# Reading an antibody interface with a phage tail assembly chaperone

The target was the Rhodobacter phage tail assembly chaperone protein (E, or 41 or 14): MSRRGEGEAAFTFKGADYRLVIDFNALADFEDQIGENAFARLDRSLDVPLTAVEQRAFLWAALRDQHPQIDLRAAGKMVKAGRLAFRAALASFLAEPETGEEEEEEEGAGESGGGK

The starting antibody Fv, numbered sequentially along each chain: VH: QVQLQQSDAELVKPGASVKISCKASGYSFRINVIHWVKQKPEQGLEWIGYIFIKYGYTKYNEKFKGKATLTADKSSSTAYMQLNSLTSEDSAVYFCKMNSNDYWGQGTTLTVSS VL: DIVMTQSQKFMSTSLGNRVSVTCKASQNIKENLAWFQQKPGQSPKTLIYSASKRHSGVPDRFTGSGSGTDFTLTINNVQSEDLAEYFCQQDFSSPETFGGGTKLEIK

All structures and changes in binding were computed predictions, not laboratory measurements.

## Heavy-chain loops and the target's aromatic residues

The first mutant had valine in place of heavy-chain Phe52 and glutamate in place of light-chain Lys53. It ranked far lower than the start, which remained the working design. Phe52 had rested against target Phe24, Phe39, Phe93 and Leu94, and Lys53 against target Asp47. The model could not place the mutant reliably, so its contacts were unknown. Valine may have been too small for the hydrophobic patch, and glutamate may have repelled Asp47, but neither mutation was tested alone.

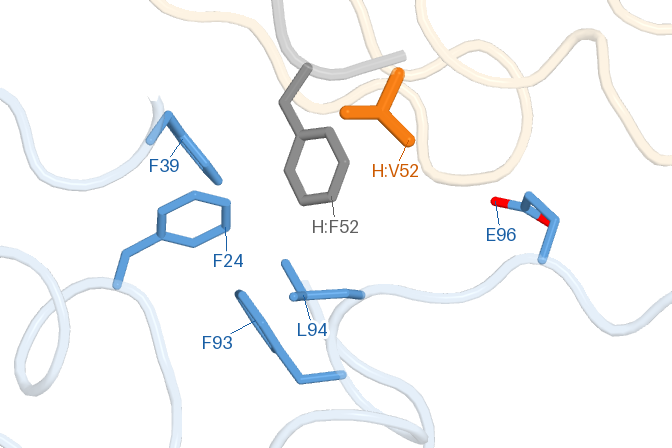
Valine (orange) in place of heavy-chain Phe52 (gray), overlaid on the earlier pose, with target Phe24, Phe39, Phe93 and Leu94 in blue. These views use one predicted model apiece and draw its polar contacts as dashes; the text follows the consensus of the predictions, so the two can differ.

Lysine in place of heavy-chain Tyr27, together with tryptophan in place of heavy-chain Tyr57, was predicted to bind better, and both entered the working design. Position 27 made no lasting target contact with either side chain. Tyr57 had touched only target Phe24, whereas tryptophan also reached Asp23, Leu27 and Phe93. Nearby, heavy-chain Phe52 and Tyr55 gave up their contacts with Phe24. The broad indole ring plausibly covered this largely nonpolar surface better, although a contribution from Lys27 could not be excluded.

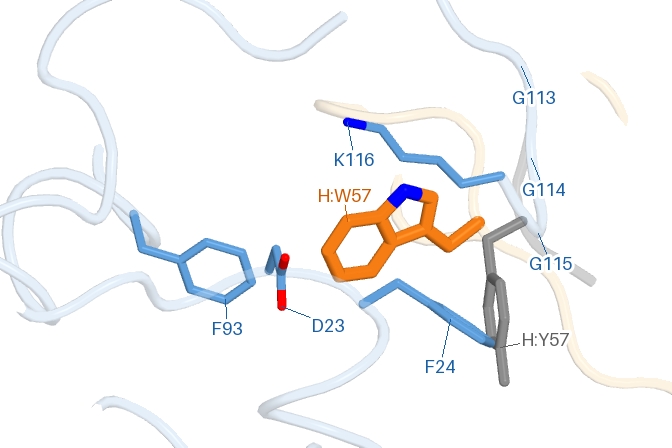
Tryptophan in place of heavy-chain Tyr57, with target Asp23, Phe24 and Phe93.

The next mutant put tyrosine back in place of heavy-chain Trp57 and tyrosine in place of light-chain Phe92. It ranked lower and was dropped. Position 57 again reached only target Phe24, while Tyr92 kept the phenylalanine's packing against target Glu36 and its backbone hydrogen bond with Asn37. This suggested that losing the larger ring at 57 was responsible, without proving it.

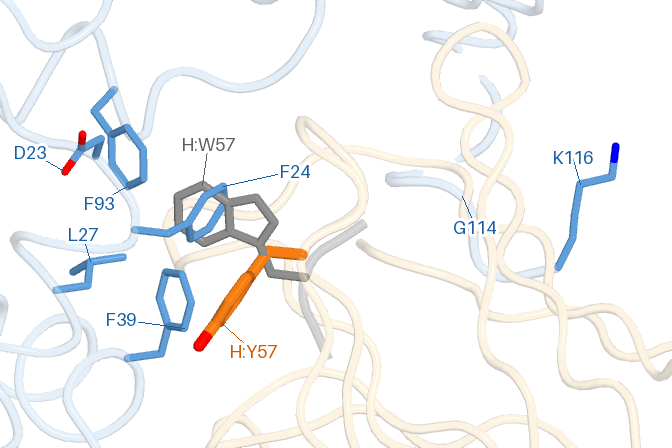
Tyrosine in place of heavy-chain Trp57, with target Asp23, Phe24, Leu27 and Phe93.

With leucine in place of heavy-chain Phe29, predicted binding was essentially unchanged, and the working design kept phenylalanine. Both side chains merely grazed target Leu46, so exchanging one hydrophobic residue for the other probably altered little at the interface.

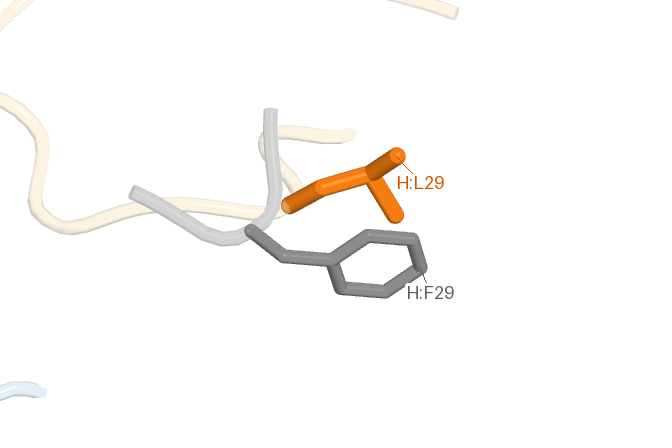
Leucine in place of heavy-chain Phe29, with no target residue near enough to draw.

## Around target Glu36, Asn37 and Asp43

Arginine in place of light-chain Asn32, combined with tyrosine in place of light-chain Ser93, brought a large predicted loss and was not kept. Asn32 had hydrogen-bonded to both target Glu36 and Arg44, while Ser93 had only brushed target Asn37. No dependable complex emerged for the mutant. A long, positive arginine might have crowded the site or repelled Arg44, though the bulky tyrosine could also have interfered.

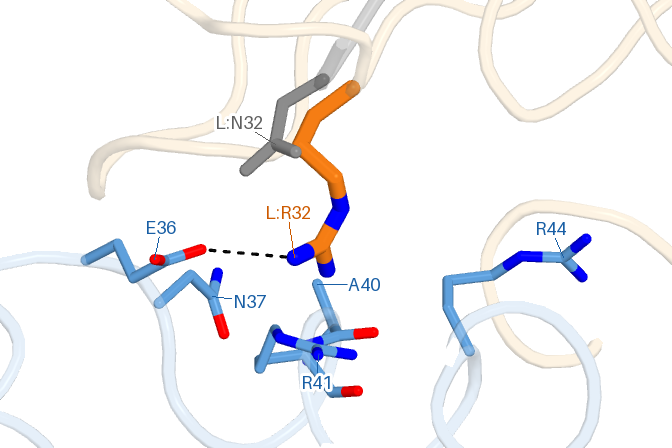
Arginine in place of light-chain Asn32, with target Glu36, Asn37, Arg41 and Arg44.

A mutant with histidine in place of heavy-chain Asn101 ranked about level with the working design and was not adopted. Both residues formed a hydrogen bond to target Asp43. An amide and an imidazole can each donate a hydrogen bond to a carboxylate, which may explain why they served equally well.

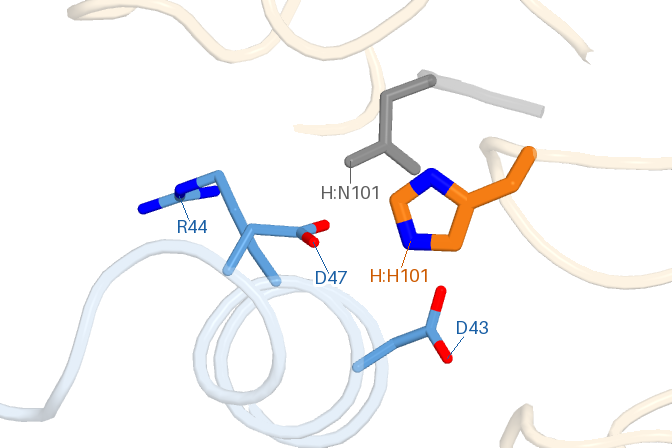
Histidine in place of heavy-chain Asn101, with target Asp43, Arg44 and Asp47.

With aspartate in place of light-chain Asn32 and alanine in place of light-chain Ser93, the antibody was expected to be a much weaker binder, and neither mutation was retained. Asp32 made a salt bridge with target Arg44 but brought its negative charge close to target Glu36. Ala93, like serine, hardly met target Asn37. Both mutants at position 32 also altered position 93, yet one explanation fitted both: between oppositely charged neighbours, either charge meets repulsion, whereas a neutral amide can hydrogen-bond to each.

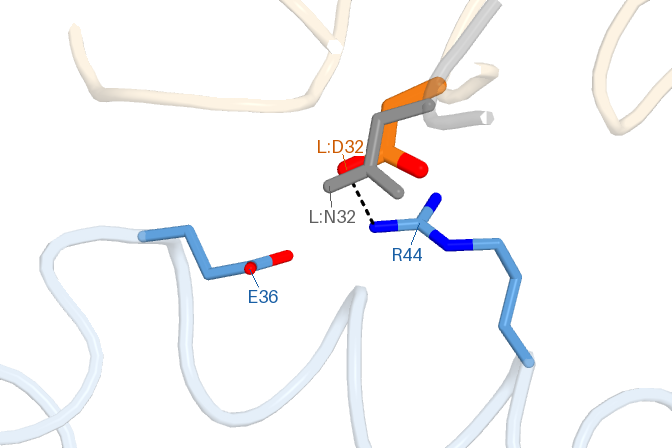
Aspartate in place of light-chain Asn32, with target Glu36 and Arg44.

Threonine in place of light-chain Asp91 was predicted to bind worse, so aspartate stayed. The backbone hydrogen bond to target Asn37 survived, but packing against target Ala40 disappeared. Elsewhere, light-chain Glu96 gained a hydrogen bond to Asn37, and light-chain Lys53 lost touch with target Asp47. Threonine branches close to the backbone and may have fitted less well against Ala40.

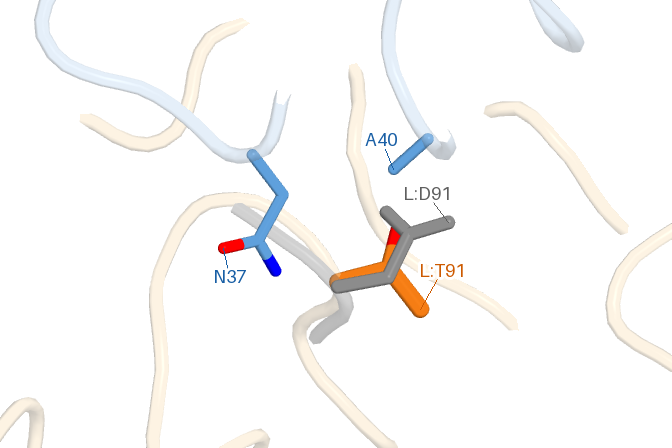
Threonine in place of light-chain Asp91, with target Asn37 and Ala40.

Tyrosine in place of light-chain Glu96 made the antibody far less likely to bind, by the model, and was discarded. Glutamate had scarcely reached target Asn37, whereas tyrosine packed against it and formed a hydrogen bond. However, heavy-chain Tyr55 lost its hydrogen bond to target Glu6, heavy-chain Lys59 its salt bridge with target Glu31, and light-chain Lys53 its contact with target Asp47. The larger ring seemingly improved its own surroundings at the expense of the wider fit.

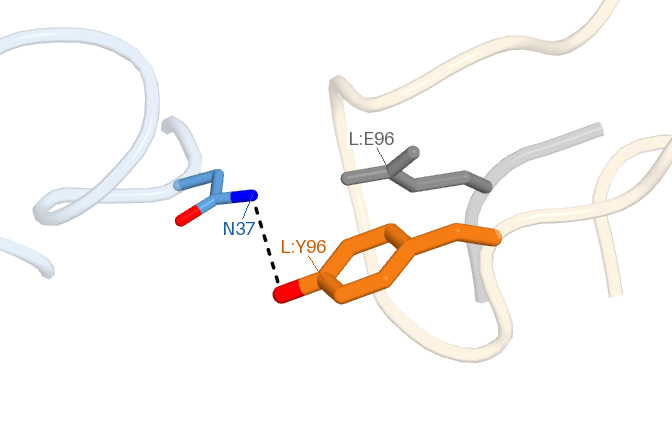
Tyrosine in place of light-chain Glu96, with target Asn37.

## The target helix from Phe39 to Asp47

Alanine in place of heavy-chain Ile31, with leucine in place of light-chain Ser93, left the ranking about the same and was not carried forward. Ile31 had nestled against target Phe39, Leu42, Asp43 and Leu94, while alanine held no consistent contact. Heavy-chain Arg30 also lost its interactions with target Asp43, Leu46 and Asp47. In return, heavy-chain Phe29 met target Leu94, and light-chain Leu93 skimmed target Gly35, Glu36 and Asn37. The contacts did not explain why so much could be lost at no apparent cost.

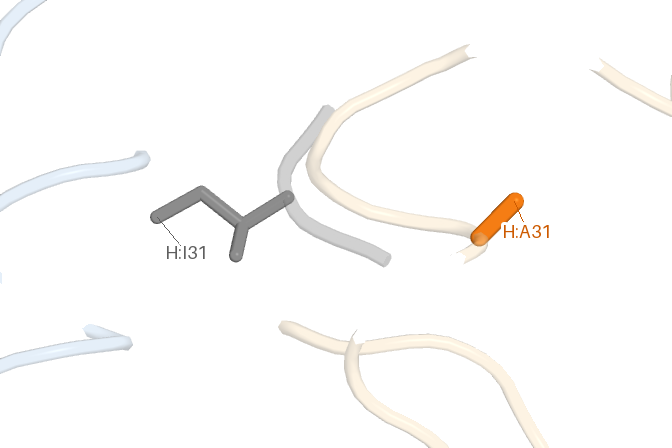
Alanine in place of heavy-chain Ile31, with the earlier binder overlaid on the new pose and no target residue near enough to draw.

Proline in place of light-chain Tyr49, a framework residue, gave a predicted gain and joined the working design. Tyrosine had lain against target Asp47, whereas proline made no persistent target contact. The binder shifted, light-chain Lys53 formed a salt bridge with Asp47, and heavy-chain Asn99 packed against target Phe39 instead of Asp43. The benefit was probably indirect: removing the ring may have let neighbouring residues settle better against the helix.

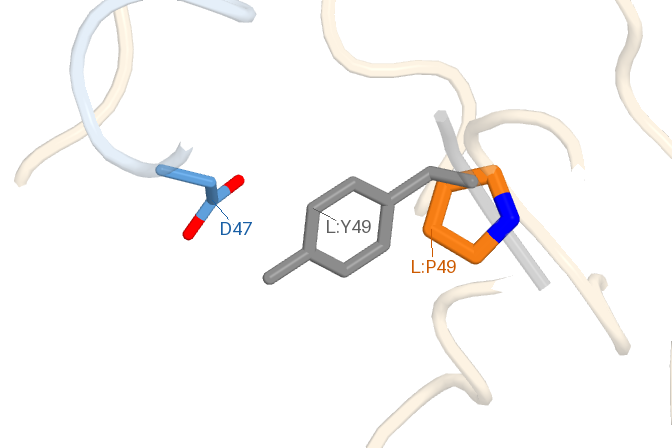
Proline in place of light-chain Tyr49, with target Asp47.

The mutant carrying arginine in place of heavy-chain Asn99 ranked lower than this new working design and was set aside. Asparagine had touched target Phe39 and hydrogen-bonded to its backbone. In a shifted pose, arginine lay against target Asp43 instead, with its charge near target Arg44. Losing a short polar contact while bringing like charges together offered a likely explanation.

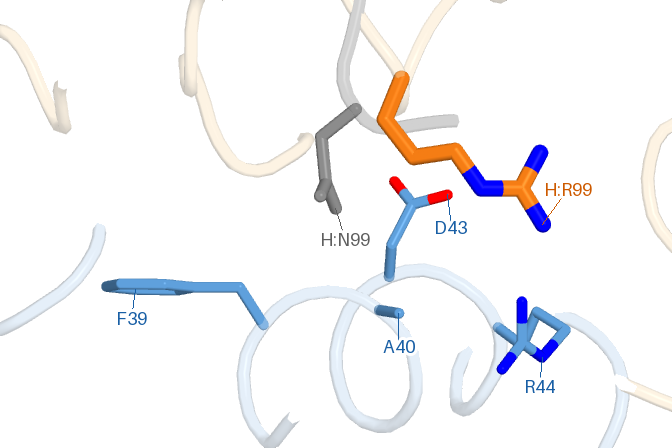
Arginine in place of heavy-chain Asn99, with target Phe39, Ala40, Asp43 and Arg44.

## Around target Glu6, Phe39 and Phe93

Arginine in place of heavy-chain Tyr55 produced no clear predicted gain or loss, and tyrosine was retained. Tyrosine had hydrogen-bonded to target Glu6 and leaned on target Phe93. Although the pose moved, arginine still met Phe93 and bonded to the backbone of Glu6. Both side chains combine a packing surface with a polar tip, which apparently sufficed here.

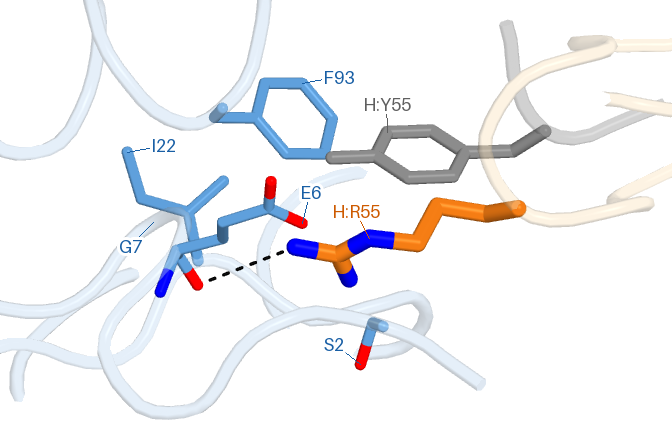
Arginine in place of heavy-chain Tyr55, with target Glu6, Ile22 and Phe93.

Isoleucine in place of heavy-chain Tyr50, paired with glycine in place of light-chain Asp91, was predicted to bind far worse and was rejected. Tyr50 had packed against target Phe39, and Asp91 had touched target Ala40 while its backbone bonded to target Asn37. The mutant's placement was too uncertain to read contacts from. Lost aromatic packing or a more flexible light-chain loop could each have contributed. Glycine, like threonine before it, may also have failed to supply the contact with Ala40.

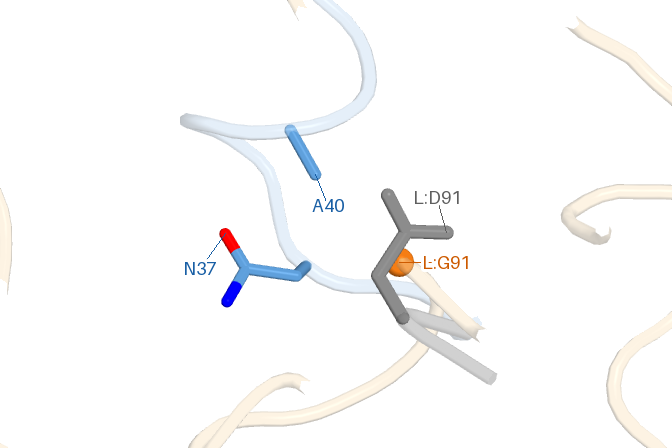
Glycine in place of light-chain Asp91, with target Asn37 and Ala40.

With leucine in place of heavy-chain Phe29 and alanine in place of heavy-chain Val33, the mutant ranked far lower, and the working design stood. Position 29 stayed peripheral, grazing target Leu94 and Glu96 rather than Leu46, but alanine lost valine's contact with target Phe39. The pose shifted, breaking the bonds from heavy-chain Arg30, Ile31 and Asn99 to target Asp47, Asp43 and Phe39, respectively. Because Leu29 alone had made little difference in an earlier working design, shortening Val33 was the likelier cause.

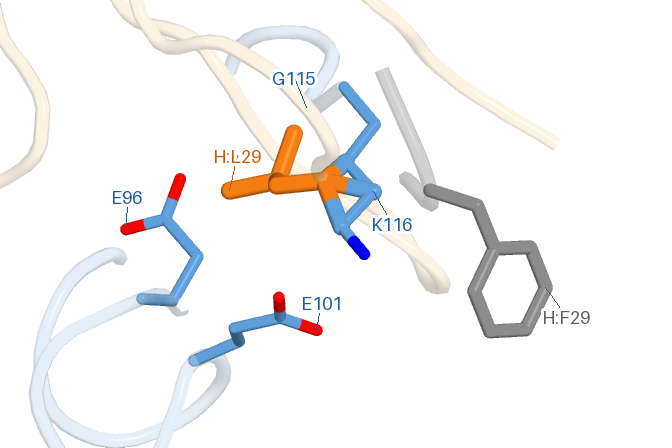
Leucine in place of heavy-chain Phe29, with the earlier binder overlaid on the new pose, near target Glu96 and Glu101.

## The whole interface

The best design carried heavy-chain Lys27 and Trp57 and light-chain Pro49. It ranked far higher than the start, and its interface was predicted with confidence: VH: QVQLQQSDAELVKPGASVKISCKASGKSFRINVIHWVKQKPEQGLEWIGYIFIKYGWTKYNEKFKGKATLTADKSSSTAYMQLNSLTSEDSAVYFCKMNSNDYWGQGTTLTVSS VL: DIVMTQSQKFMSTSLGNRVSVTCKASQNIKENLAWFQQKPGQSPKTLIPSASKRHSGVPDRFTGSGSGTDFTLTINNVQSEDLAEYFCQQDFSSPETFGGGTKLEIK

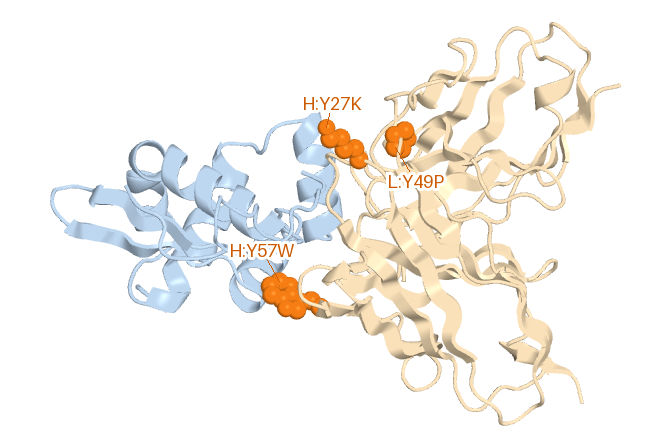
The final complex, with the target in pale blue, the binder in pale orange and side chains that differ from the start as orange spheres.

The predictions favored hydrophobic and aromatic heavy-chain residues over the target's phenylalanines: Val33, Tyr50 and Phe52 against target Phe39, and a broad tryptophan at 57 across target Phe24, Leu27 and Phe93. Around this core, positive side chains met target acids. Heavy-chain Arg30 paired with Asp43 and Asp47, Lys54 with Glu6, and Lys59 with Glu31, while light-chain Lys30 paired with Glu36 and Lys53 with Asp47. Most of these pairs were never tested directly.

Near target Glu36 and Arg44, the model preferred neutral asparagines at light-chain 32 and heavy-chain 99. It also favored keeping light-chain Asp91 in the loop that held target Asn37, and proline over tyrosine at light-chain 49. Heavy-chain positions 29, 31, 55 and 101 each tolerated a substitution without improving.

The changes to avoid, by these predictions, were smaller side chains at heavy-chain 33, 50 and 52, either charge at light-chain 32, arginine at heavy-chain 99 and a bulky ring at light-chain 96. Only the last two of these were isolated by single mutations.